The starting design is a 63-residue minibinder set against the SF3 helicase domain of the poliovirus type 1 genome polyprotein.

Target sequence: EHTINNYIQFKSKHRIEPVCLLVHGSPGTGKSVATNLIARAIAERENTSTYSLPPDPSHFDGYKQQGVVIMDDLNQNPDGADMKLFCQMVSTVEFIPPMASLEEKGILFTSNYVLASTNSSRISPPTVAHSDALARRFAFDMDIQVMNEYSRDGKLN

Starting binder: PPVFLVEFRRPPFSSERNALEILKELKEMYPDTQREVDGFNHFYIVFSEDEEDARRAFRAFAQ

Modelled complex:
């Protein structure tokens, strides 16, 4: 009853394209820690939770319509499969994530925020057309670095 | 804990759909450790699990 009613009610709503934030960080910068801090801050403000996709996701197991999705190491697959999933998430078109569990099949993607992280300074998909489509999806670009001054107690001499 | 300096930039091709309100509120959650270069188009926030560490680092950054 509750699950069926939520599903019916949810399918009748227009889908708003999620706000996507792209996170850049050099290797060894603690990018994942910083990304999680930012994701938790957004989730706290939006009174929701976070869901982290594994680095090579074939299924969204455990996705329960958390408001903030974290997609680490975007642009890792040479064939662009991760970029395809990203574009399906960040869209106004209905998306039903792939699930391994029968109980979870059919759940709609409803998250309003996607944090994607990468080690590269730009997203470069295998084709030029995909590059333009990906670029338009990032509402904000974030560059993360560890503050070396922290280990020096943060004072100026 | 580690302290991160995060630079936020609006890309040239970005859509501003639904972004403005959450980014505005994100900045307001860190009122003592953020610096604007150009409003919502370009700003910095200093993050840490320890707020005092973030404030200390930000004072050093802001000088």
């Amino acid at each position: 009853e509750h699950t069926i009613n939520n599903y019916i009610q949810f399918k009748s709503k227009h889908r708003i394209e999620p706000v996507c934030l792209l996170v850049h960080g050099s290797p060894g910068t603690g990018k994942s820690v910083a990304t999680n801090l930012i994701a938790r801050a957004i989730a706290e403000r939006e009174n929701t939770s976070t869901y982290s996709l594994p680095p090579d996701p074939s299924h969204f197991d455990g996705y329960k319509q958390q408001g903030v999705v974290i997609m680490d190491d975007l642009n890792q697959n040479p064939d662009g499969a991760d970029m395809k999933l990203f574009c399906q998430m960040v869209s106004t078109v209905e998306f039903i994530p792939p699930m391994a569990s029968l109980e979870e099949k059919g759940i709609l993607f409803t998250s309003n925020y996607v944090l994607a992280s990468t080690n590269s300074s730009r997203i470069s998909p295998p084709t030029v057309a995909h590059s333009d489509a990906l670029a338009r999806r990032f509402a904000f670009d974030m560059d993360i670095q560890v503050m070396n001054e922290y280990s020096r107690d943060g004072k100026l001499n | 804990p580690p302290v991160f300096l995060v630079e936020f930039r609006r890309p040239p091709f970005s859509s501003e759909r639904n972004a403005l309100e959450i980014l505005k509120e994100l900045k307001e959650m860190y009122p003592d450790t953020q610096r604007e270069v150009d409003g919502f188009n370009h700003f910095y926030i200093v993050f840490s699990e320890d707020e005092e560490d973030a404030r200390r680092a930000f004072r050093a950054f802001a000088q």

The binder's first strand pairs with a target strand, forming backbone hydrogen bonds to the target's Asp141, Asp143 and Gln145. Binder Phe4 rests among target residues including Val33, Leu37 and Ile144, while the binder's first helix runs past the target's Phe140 and Arg45. Every structure and binding outcome here is predicted, not measured.

## Design 1: V3P/F8V

With V3P/F8V in place, the binder probably underperforms the starting design in predicted binding. Its loop residue Pro3 keeps the backbone bond to target Met147 but trades target Tyr150 for Ser151. On the first strand, Val8 touches the target's Phe140 and Met142, as Phe8 did. These contacts offer no clear explanation, and the start remains the best design so far.

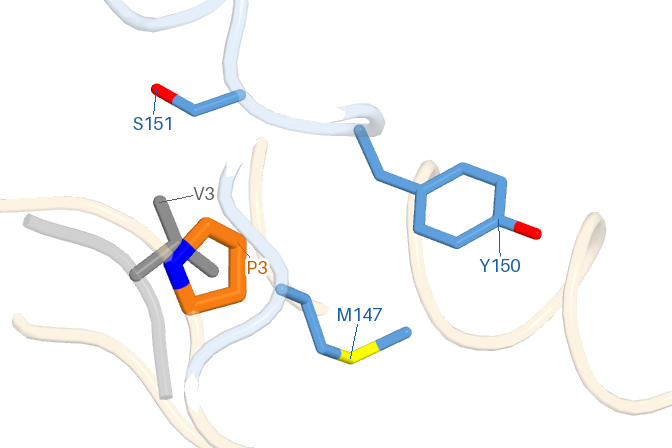
V3P beside target Met147, Tyr150 and Ser151, with the old side chain gray, the new one orange and target residues blue. The close-ups each come from a single predicted structure, whose polar contacts are dashed; the text counts only contacts that most of the models share.

## Design 2: I22A/E25T

Following I22A/E25T, the binder is predicted to bind more strongly. In the first helix, Ile22 lay against target Ile42 and Tyr113, whereas Ala22 meets target Phe140. Thr25 hydrogen-bonds to target Tyr113, replacing a glutamate that paired with target Arg45 but sat near target Glu46. Less bulk and less repulsion may let the helix settle better. Both substitutions carry forward.

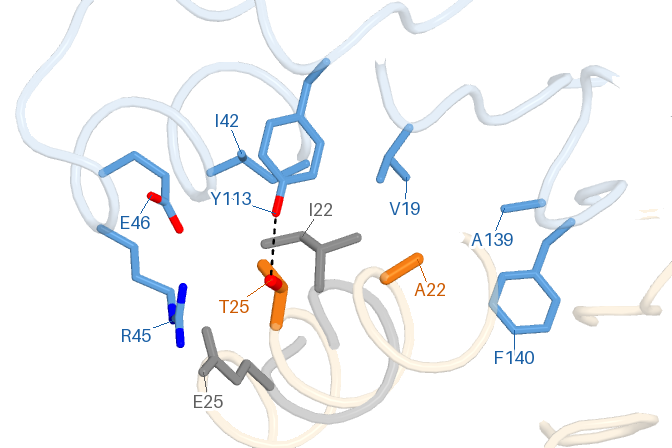
I22A/E25T, with the old binder laid onto the new pose, near target Ile42, Arg45, Glu46, Tyr113 and Phe140.

## Design 3: L5H/S14I

If L5H/S14I were made, binding would be expected to suffer severely. On the first strand, His5 keeps the backbone bond to target Gln145 and still touches target Met147, but loses leucine's packing against Gln145. Loop residue Ile14 presses against target Arg137, Phe138 and Ala139, where serine only grazed the surface. Polar histidine may fit poorly, or isoleucine may crowd the loop. Neither is kept.

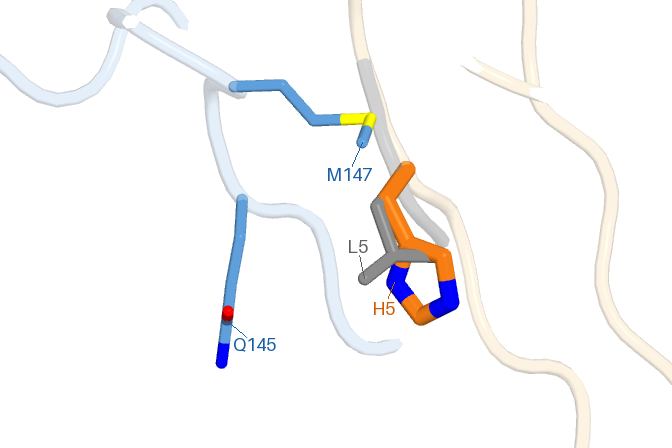
L5H beside target Gln145 and Met147.

## Design 4: E7N/F47I

The modelled complex with the E7N/F47I variant is slightly tighter than with the best design so far. Asn7 preserves the first strand's backbone bond to target Asp143 while removing a negative charge beside it. On the third strand, Ile47 covers the same target residues as Phe47: Ala34, Leu37 and Ile38. Charge relief or a snugger hydrophobic fit could contribute, and both substitutions are kept.

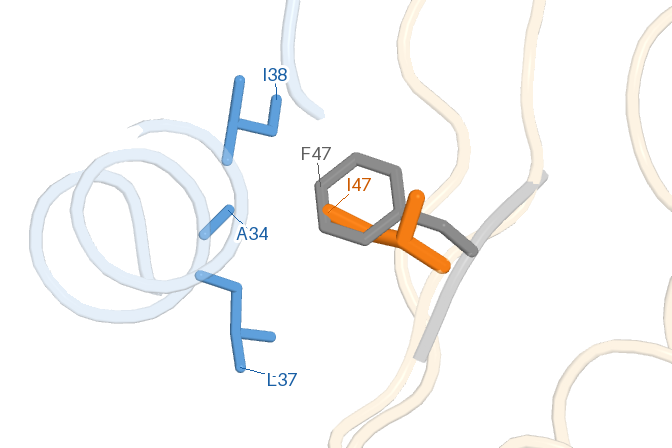
F47I beside target Ala34, Leu37 and Ile38.

## Design 5: F8V/F13G/L23F/T25A

The F8V/F13G/L23F/T25A variant's predicted affinity rises slightly above that of the best design so far. Val8 retains target Phe140 and Met142, while Gly13 largely gives up a loop contact with target Arg136. In the first helix, Phe23 stays on target Phe140, and Ala25 keeps target Arg45 but loses the hydrogen bond to Tyr113.

Binder Leu26 now reaches target Phe140 and Met142, suggesting that the patch repacks as a whole. No single substitution can take the credit, and all four carry forward.

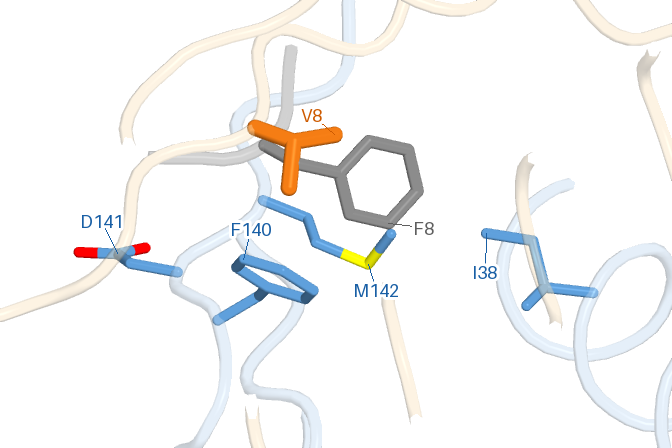
F8V among target Ile38, Phe140, Asp141 and Met142.

## Design 6: M29L/I47V

With M29L/I47V in place, the binder matches the best design so far in predicted binding. Leu29, in the first helix, inherits methionine's contacts with target Ala41, Ile42 and Arg45. The shorter Val47 loses target Ala34 and Leu37 and only brushes Ile38, at no evident net cost. The pair is set aside.

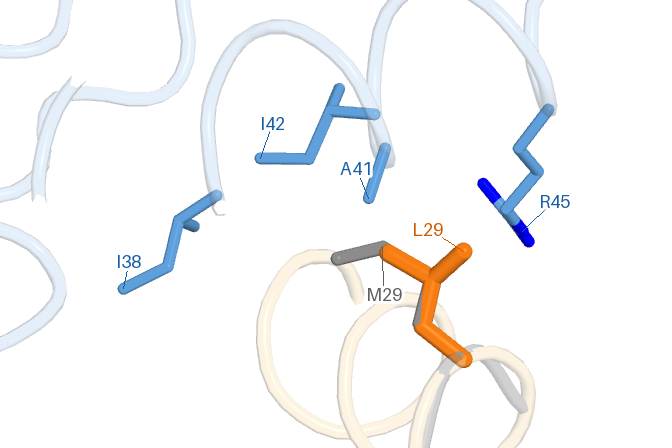
M29L beside target Ile38, Ala41, Ile42 and Arg45.

## Design 7: N7E/N18L

Following N7E/N18L, computed binding is about as strong as before. Glu7 restores the negative charge near target Asp143 but keeps the backbone bond, which suggests the repulsion is minor. In the first helix, Leu18 touches target Glu17, where asparagine touched target Val19. Neither substitution is retained.

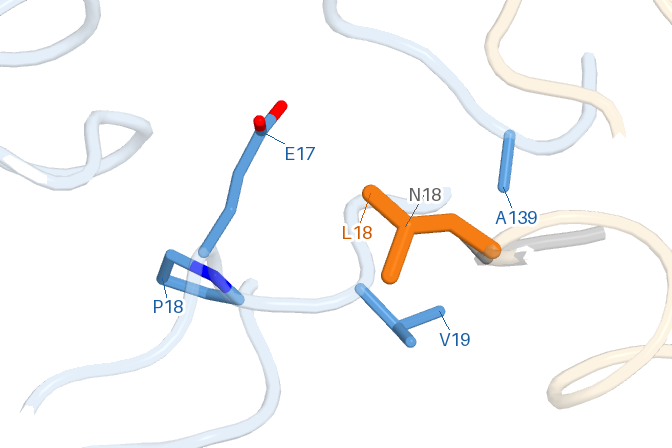
N18L near target Glu17, Pro18, Val19 and Ala139.

## Design 8: N7E/N18L/M29I/D53V

If N7E/N18L/M29I/D53V were made, binding would be expected to change little. Glu7 again sits by target Asp143, Leu18 spans target Glu17 and Val19, and Ile29 keeps methionine's partners. In the second helix, Val53 gives up aspartate's salt bridge to target Arg152 and only skims target Tyr150, so that bridge looks dispensable. The best design so far stands.

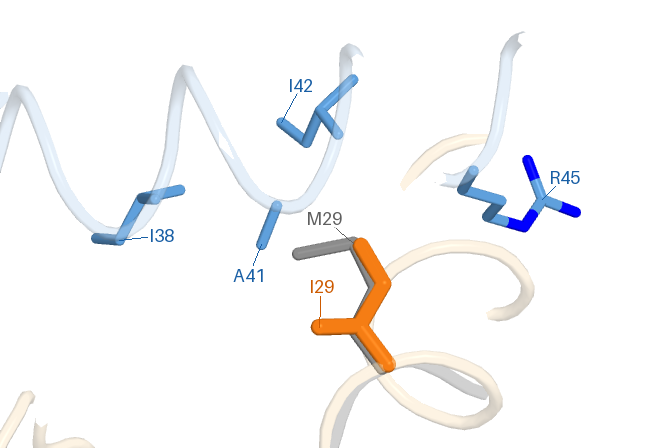
M29I beside target Ile38, Ala41, Ile42 and Arg45.

## Design 9: N18V/A57W

The complex with the N18V/A57W variant is predicted to be about as tight as with the best design so far. Val18 stays on target Val19. In the second helix, Trp57 keeps target Met147, leaves Tyr150 and reaches Asn148, Ser151 and Leu156. Binder Val3 meanwhile loses its hold on target Tyr150 and Ser151, so the large ring may simply trade contacts. Both substitutions are dropped.

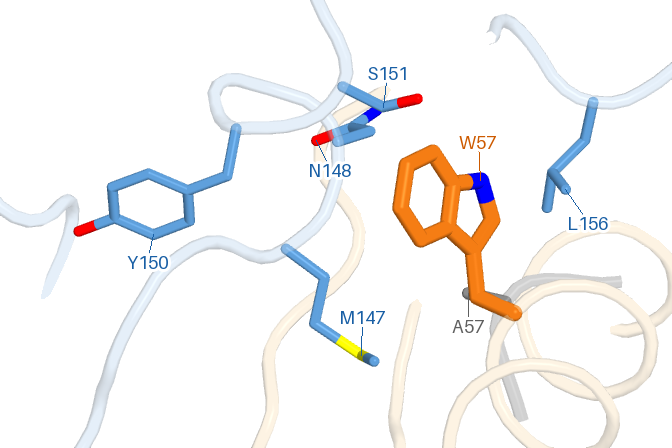
A57W among target Met147, Asn148, Tyr150, Ser151 and Leu156.

## Design 10: N7E/M29I

The N7E/M29I variant's predicted affinity stays level with that of the best design so far. Glu7 maintains the strand pairing despite its charge, and Ile29 rests on target Ala41, Ile42 and Arg45. That patch appears to accept methionine, leucine or isoleucine alike. Nothing carries forward.

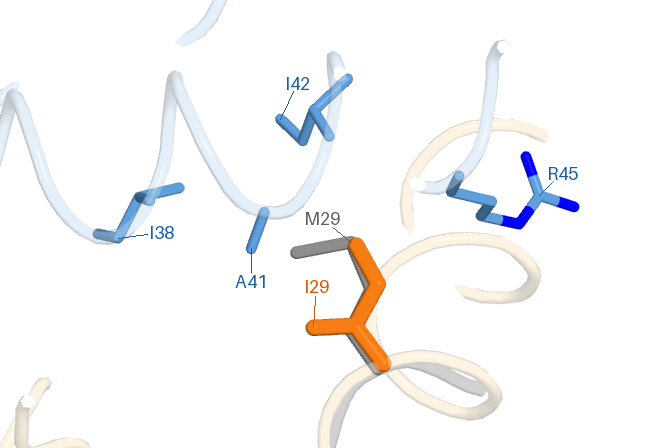
M29I facing target Ile38, Ala41, Ile42 and Arg45.

## Design 11: F4Y/F23Y/K24R/A25L

With F4Y/F23Y/K24R/A25L in place, the binder is predicted to match the best design so far. Both tyrosines keep the contacts of the phenylalanines they replace, suggesting room for a hydroxyl. In the first helix, Lys24 sat near the like charge of target Arg45, whereas Arg24 has no consistent partner. Leu25 adds target Ile42 and Tyr113, but binder Met29 loses target Arg45. None is kept.

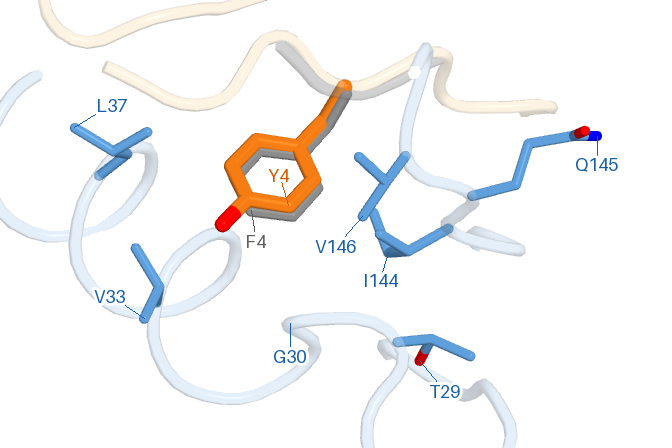
F4Y among target Gly30, Val33, Leu37, Ile144 and Val146.

## Design 12: V3P/A25L

Following V3P/A25L, modelled binding is essentially as strong as before. Pro3 holds the backbone bond to target Met147 but loses valine's links to target Tyr150 and Ser151. Leu25 lies against target Ile42 and Tyr113 instead of Arg45. The effects may be small or may cancel, and the pair is not adopted.

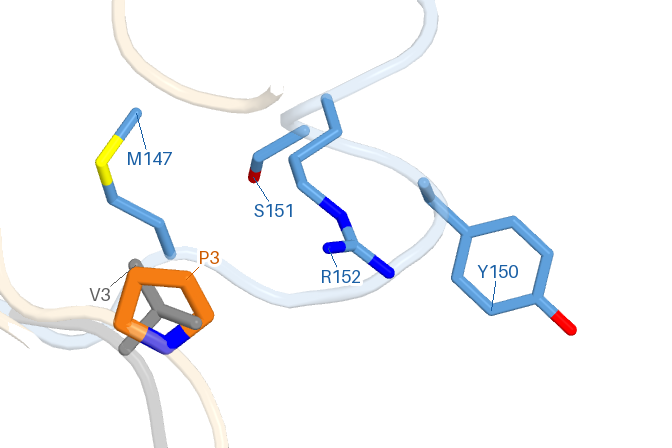
V3P beside target Met147, Tyr150, Ser151 and Arg152.

## Design 13: V3P/D53V

If V3P/D53V were made, predicted binding would be largely untouched. Pro3 again bonds to target Met147, this time also touching Tyr150 and Ser151. Val53 exchanges the salt bridge with target Arg152 for contact with Ser151. This target loop seems to tolerate several arrangements, and the best design so far is unchanged.

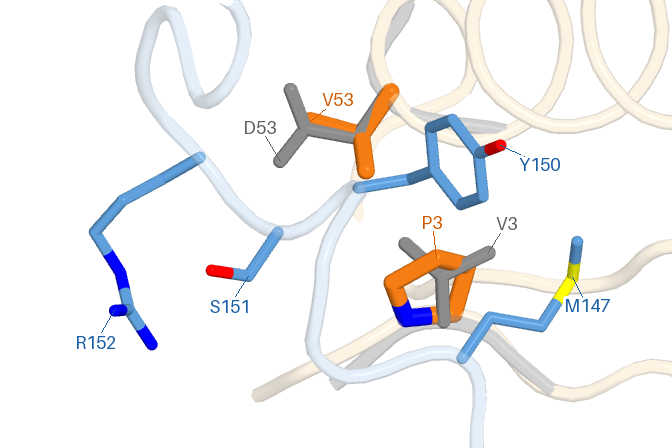
V3P/D53V near target Met147, Tyr150, Ser151 and Arg152.

## Design 14: E21K/E28S

The E21K/E28S variant's computed affinity stays level with that of the best design so far. In the first helix, Lys21 touches target Val19 as glutamate did, plausibly through the nonpolar stem both share. Ser28 still meets target Arg45, without glutamate's salt bridge. Neither substitution is kept.

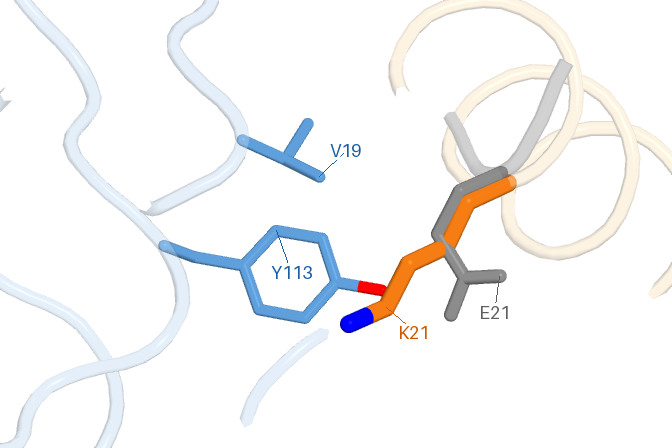
E21K beside target Val19 and Tyr113.

## What the target wants

Design 5 is the best overall, with a confidently modelled interface and far better predicted binding than the start. It carries E7N/F8V/F13G/I22A/L23F/E25A/F47I.

Final binder: PPVFLVNVRRPPGSSERNALEAFKALKEMYPDTQREVDGFNHFYIVISEDEEDARRAFRAFAQ

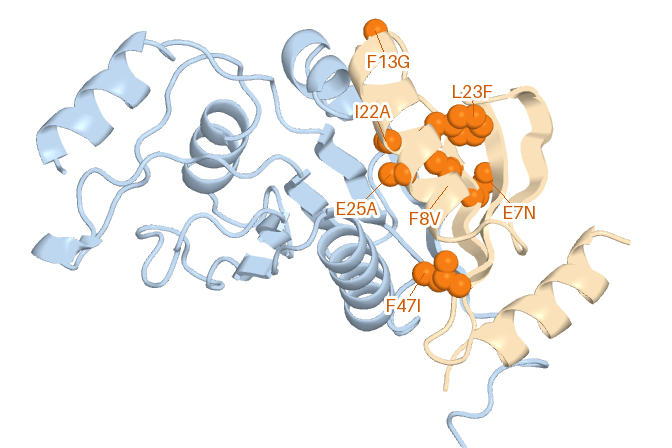
The whole final complex, target pale blue and binder pale orange, with side chains that differ from the start as orange spheres.

The predictions favor a binder whose positions 3, 5, 7 and 9 pair backbone to backbone with the target from Met147 to Asp141. Hydrophobic binder side chains flank that seam: an aromatic ring at 4, leucine at 5, and nonpolar residues at 8, 23 and 26 around target Phe140. They also favor a small residue at binder position 22 together with an uncharged one at 25, while aliphatic side chains at 29 and 47 suit the target's helix.

The clearest thing to avoid is histidine at binder position 5 combined with isoleucine at 14, and V3P/F8V is probably unfavorable in the starting design. Extra bulk at 57, and changes of charge at 7, 21, 28 and 53, make little predicted difference in the combinations tried.